The target is a bacterial DUF2188 domain-containing protein.

Target sequence: MQNSIHVTPKGDSWQVKRAGNQNASAVCETQKECIGLAKEMAKKSHSELYIHNKEGQIRAKNSYGNDPIKTKG

Starting nanobody, numbered sequentially along the chain: QVQLVESGGGLVQAGGSLRLSCAASGRTDSLAATGWFRRAPGKEREFVATILFRLDITFYTDSVKGRFTISRDHAKNTVSLQMNSLRPEDTAVYYCAAKSSRIFYLRVRGYQYWGQGTRVTVSA

Every structure here, and every gain, loss or tie, is a computational estimate rather than a measurement.

## Mutant 1: F59E

As far as predicted binding goes, F59E is detrimental. The binder's Phe59, in CDR2, rests against Gly36 and Leu37 on the target's helix, and with glutamate there the nanobody has no reliably modelled position. A charged side chain is probably a poor match for this nonpolar patch. The starting design remains the current lead.

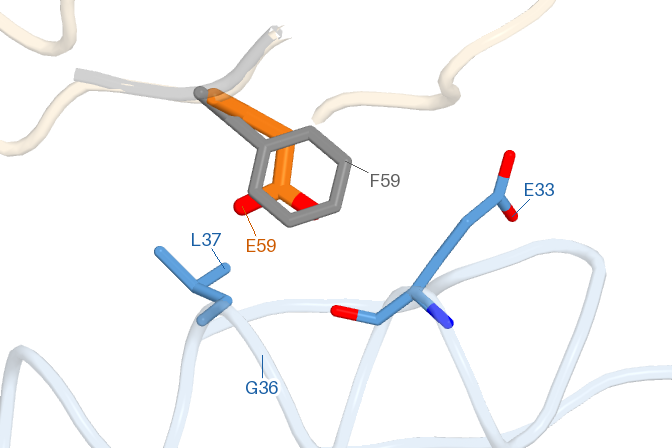
F59E is overlaid on the earlier pose near target Glu33, Gly36 and Leu37, with the old side chain gray, the new one orange and target residues blue. Only one of the repeated predictions is pictured each time, with dashes for its possible hydrogen bonds; the text goes by what most predictions agree on, which may be fewer bonds.

## Mutant 2: L55H, I57T, F104I, R107H

The form carrying L55H, I57T, F104I and R107H is predicted to perform worse than the current lead. The swaps replace three hydrophobic residues that between them touch target Cys28, Leu37 and Met41, plus an arginine paired with target Glu29. The mutant's placement is uncertain, and no one swap can be blamed.

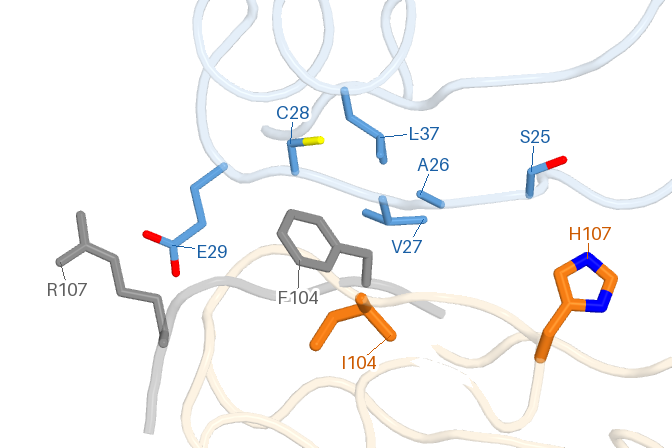
F104I and R107H are shown with target Ser25 through Glu29 and Leu37.

## Mutant 3: R107K

Bottom line on R107K: predicted binding is about the same. In CDR3, Arg107 forms a salt bridge with Glu29 in a target loop, whereas lysine only grazes target Glu29 and Glu33. Keeping a positive charge near these acids may be enough. The current lead keeps its arginine.

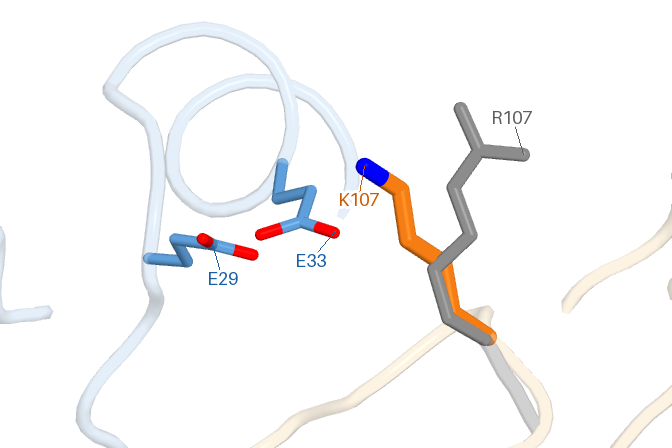
R107K is shown near target Glu29 and Glu33, with the old binder overlaid on the new pose.

## Mutant 4: F59N, F104W

Pairing F59N with F104W is a loss for modelled binding. Both original phenylalanines touch target Leu37, one from CDR2 and one from CDR3. A small polar residue may cover that leucine poorly, or tryptophan may be too bulky, but there is no dependable pose to tell which.

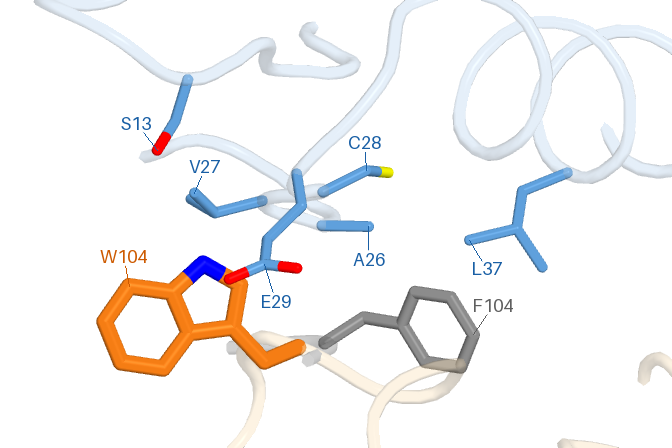
F104W is shown with target Ser13, Ala26 through Glu29, and Leu37.

## Mutant 5: I57L, Y105F

Here's the takeaway for I57L with Y105F: predicted binding improves. The binder's Ile57 touches target Leu37, Glu40, Met41 and Lys44, while leucine keeps Glu40 and Met41. In CDR3, Tyr105 only brushes target Val27, but phenylalanine settles against Glu29.

Elsewhere, binder Phe59 trades target Gly36 for Glu40, and binder Leu52 and Arg107 lose some packing. The interface seems to reseat rather than grow, and either swap could be responsible. Both go into the current lead.

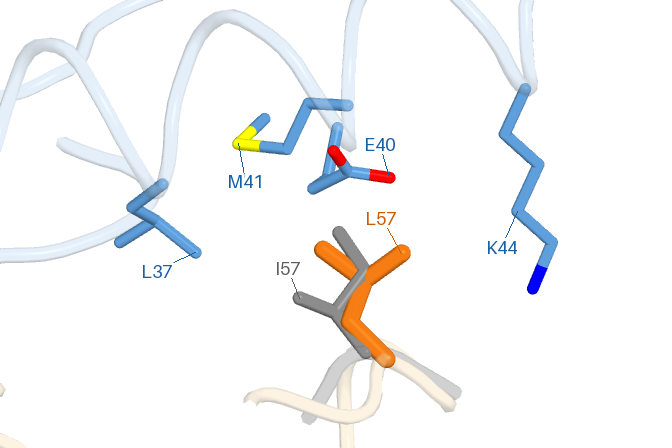
I57L is shown beside target Leu37, Glu40, Met41 and Lys44.

## Mutant 6: D56G

For binding the target, D56G is predicted to be detrimental. Asp56 in CDR2 holds target Lys44 through a salt bridge and a backbone hydrogen bond, and glycine hardly reaches it. Glycine removes the negative charge and may also loosen the loop, so the aspartate stays.

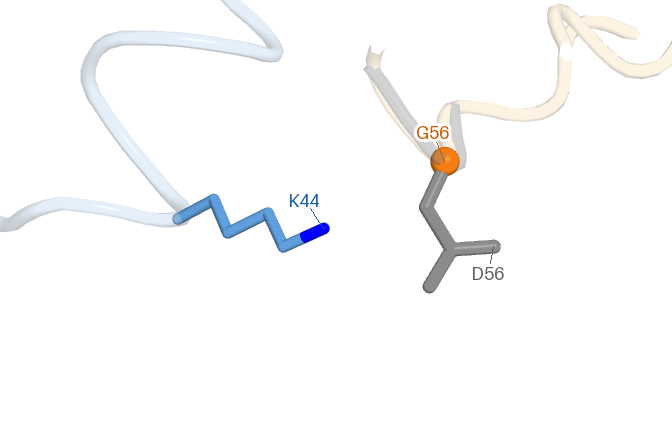
D56G is shown next to target Lys44.

## Mutant 7: L55K, F104W

The L55K and F104W form performs far worse than the current lead in the predictions. In the lead, the backbone of Leu55 hydrogen-bonds to target Lys44, while Phe104 pairs its backbone with target Val27 and touches Cys28, Glu33 and Leu37. The mutant cannot be placed with confidence. Repulsion between lysines and crowding by tryptophan are both plausible causes.

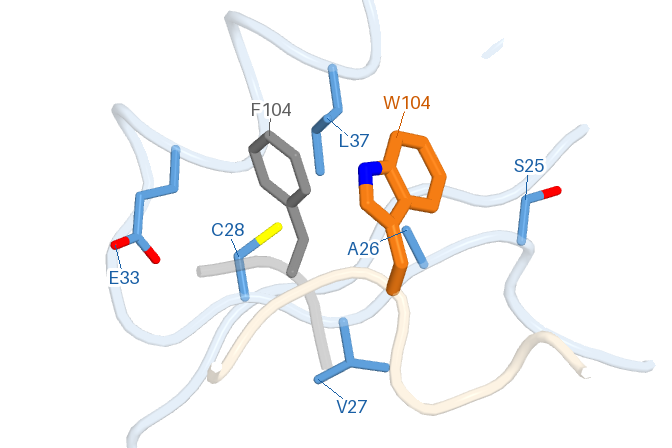
F104W is shown with target Ser25 through Cys28, Glu33 and Leu37.

## Mutant 8: D56G, S100T

The bottom line on D56G with S100T is poorer predicted binding. Ser100 in CDR3 has no lasting contact with the target, and the mutant's pose is unresolved. Because D56G is unfavorable alone, losing the salt bridge to target Lys44 could account for the result.

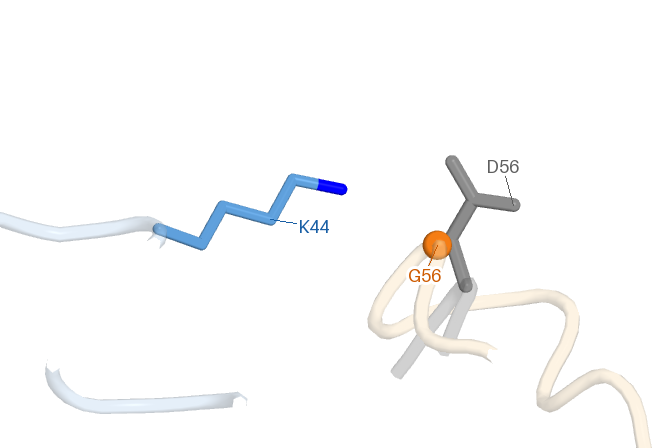
The D56G swap is drawn with target Lys44.

## Mutant 9: R102L

R102L is a gain for computed binding. Arg102 in CDR3 only skims target Val27, whereas leucine lies against Ala26 and makes a backbone-to-backbone hydrogen bond with Val27. A shorter, uncharged side chain may let the loop sit closer to this strand.

The binder's Phe104 also shifts from target Glu33 and Leu37 toward Val27 and Glu29. Binder Phe105 picks up target Ala26, and binder Leu57 lets go of Met41. The swap joins the current lead.

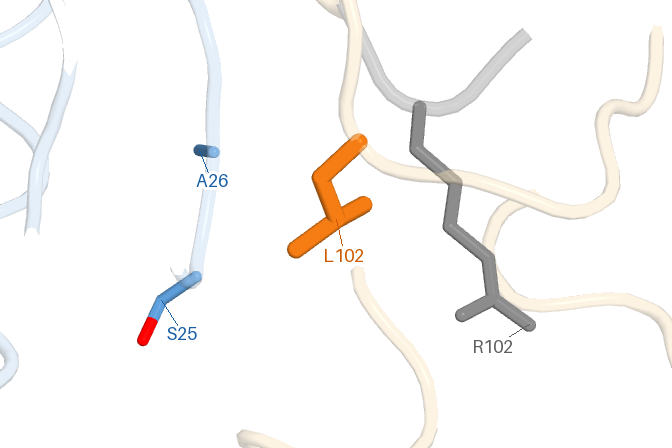
R102L is shown beside target Ser25 and Ala26.

## Mutant 10: I103D

The takeaway for I103D is that modelled binding improves. Ile103 in CDR3 simply leans on target Val27; aspartate keeps that contact and adds a hydrogen bond to the valine's backbone. The strand apparently welcomes a polar partner here, even though binder Leu102 loses its own bond to Val27 and binder Phe105 leaves Ala26. I103D is carried forward.

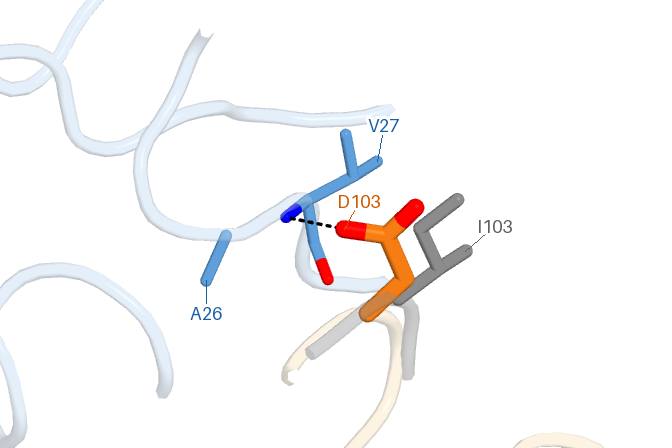
I103D is shown with target Ala26 and Val27.

## Mutant 11: F59N, L102T

As far as predicted binding goes, F59N with L102T is strongly detrimental. The binder's Phe59 covers target Leu37 and Glu40, but asparagine scarcely meets Leu37, and neighboring Leu57 loses target Lys44. Binder Thr102 keeps the contact with target Ala26 and adds a hydrogen bond to the backbone of Ser25. The missing ring looks the likelier cause, though neither swap is tested alone.

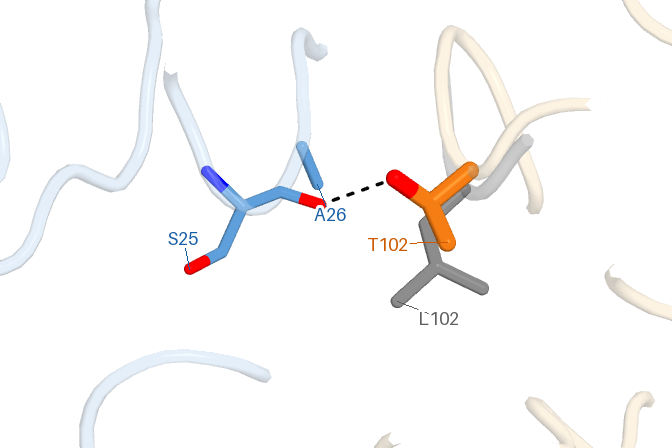
L102T is shown beside target Ser25 and Ala26.

## Mutant 12: L57I, F59I

Against the target, the L57I and F59I form is expected to do far worse than the current lead. Binder Ile59 still touches target Leu37 and Glu40, while binder Ile57 gives up Lys44 and gains Leu37 and Met41. These contacts don't explain so large a drop.

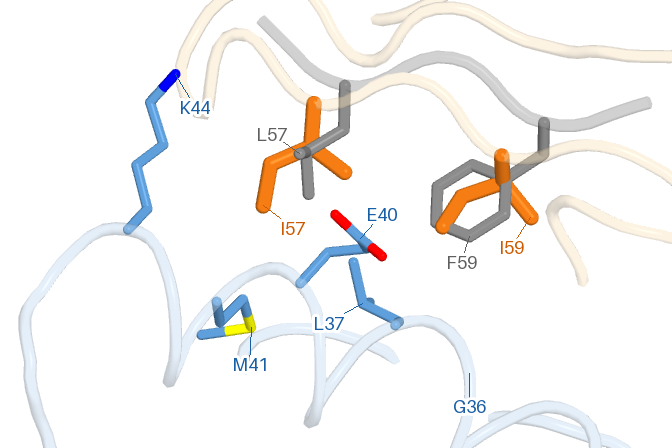
L57I and F59I are shown with target Gly36, Leu37, Glu40, Met41 and Lys44.

## Mutant 13: L55V, D56L, L102F, F105Y

Bottom line on L55V, D56L, L102F and F105Y together: much poorer predicted binding. D56L removes the charge that pairs with target Lys44, and the other swaps alter side chains lying against target Met41, Ala26 and Leu37. No trustworthy pose emerges, and their separate effects are unknown.

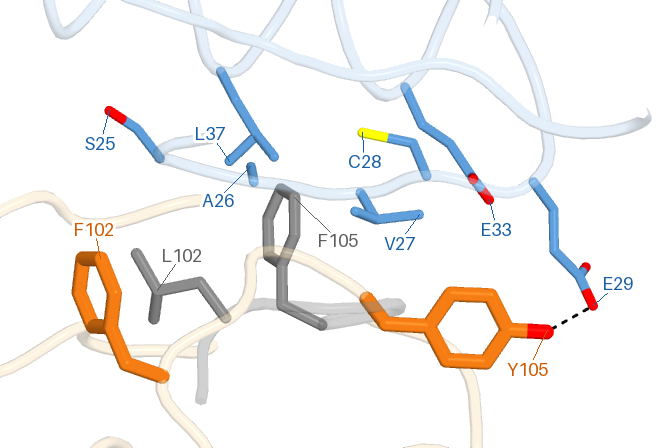
F105Y and L102F are shown with target Ser25 through Glu29, Glu33 and Leu37.

## Mutant 14: L57F, D103G, F105L, R107W

Combining L57F, D103G, F105L and R107W is a large loss for modelled binding. The binder gives up the aspartate that bonds to target Val27 and the arginine that bridges to Glu29 and Glu33, while two side chains facing the helix change size. The lost polar links may matter, but the mutant's placement is too uncertain to say.

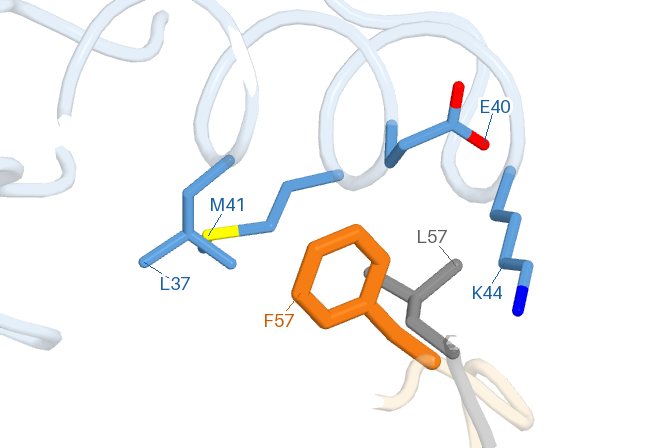
L57F is shown beside target Leu37, Glu40, Met41 and Lys44.

## Mutant 15: A32K

Here's the takeaway for A32K: predicted binding deteriorates. Neither alanine nor lysine at this CDR1 position makes a persistent target contact. Yet binder Leu55 loses target Met41, and binder Asp56 loses its backbone hydrogen bond to Lys44, suggesting that the longer side chain disturbs CDR2 indirectly. The current lead is unchanged.

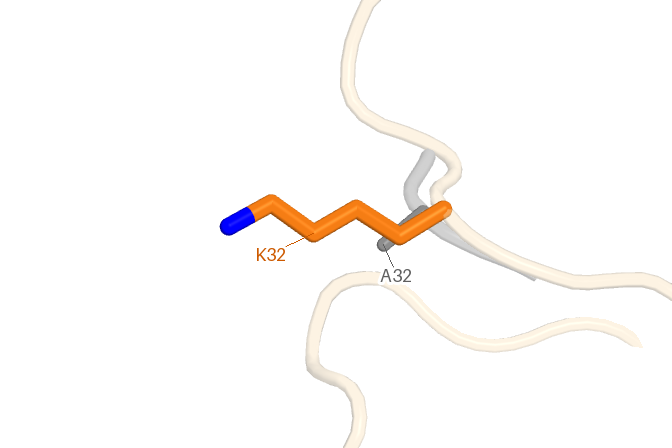
A32K is shown with no target residue close enough to draw.

## Mutant 16: R54S, T58N, K99A, F104Y

For predicted binding, the set of R54S, T58N, K99A and F104Y is beneficial. Binder Tyr104 keeps phenylalanine's contacts with target Val27, Cys28 and Glu29 and adds a hydrogen bond to Ser13, presumably through its hydroxyl. Binder Leu102, meanwhile, loses target Ala26.

Positions 54 and 58 in CDR2 and 99 in CDR3 have no consistent target contact before or after. The new bond is an appealing explanation, but removing two positive charges or reshaping the loops could also contribute. All four swaps are kept.

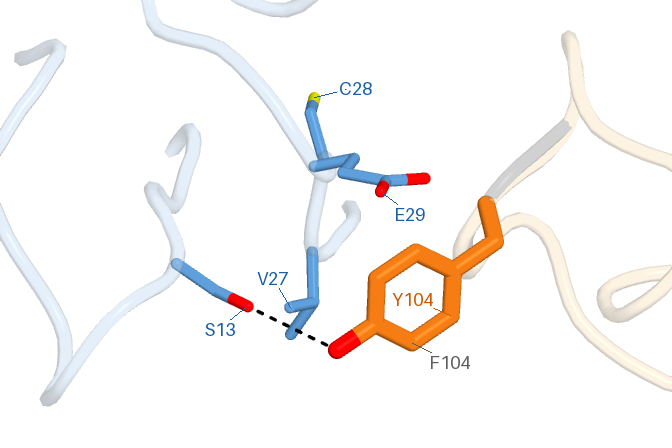
F104Y is shown with target Ser13, Val27, Cys28 and Glu29.

## The resulting design

Mutant 16 is the best design overall, with a confidently modelled interface and far better predicted binding than the start. It carries R54S, I57L, T58N, K99A, R102L, I103D, F104Y and Y105F.

Final sequence: QVQLVESGGGLVQAGGSLRLSCAASGRTDSLAATGWFRRAPGKEREFVATILFSLDLNFYTDSVKGRFTISRDHAKNTVSLQMNSLRPEDTAVYYCAAASSLDYFLRVRGYQYWGQGTRVTVSA

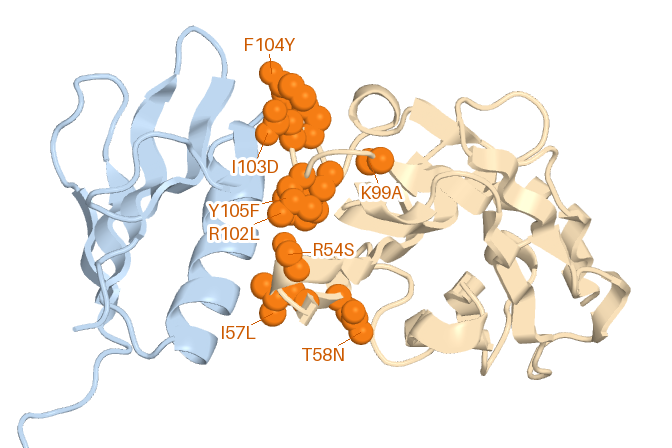
The whole final complex shows the target in pale blue and the binder in pale orange, with side chains that differ from the start as orange spheres.

## What this target wants

Along the target's helix, the predictions favor hydrophobic cover. The binder's Leu55, Leu57, Phe59, Phe105 and Leu106 supply it from target Glu33 to Lys44, and every mutant that replaces Phe59 fares worse. They also favor complementary charges: an aspartate at binder position 56 for target Lys44, and a positive residue at 107 for target Glu29 and Glu33, with binder Arg109 also pairing with Glu29.

Along the target's strand, leucine is preferred to arginine at binder position 102, and aspartate to isoleucine at 103, each shown by a single swap. Tyrosine at 104 offers both packing and hydrogen bonding, though it is only tested in combination.

The predictions argue against glutamate at binder position 59, glycine at 56 and lysine at 32. Tryptophan at 104 also deserves caution, since both combinations containing it fare worse.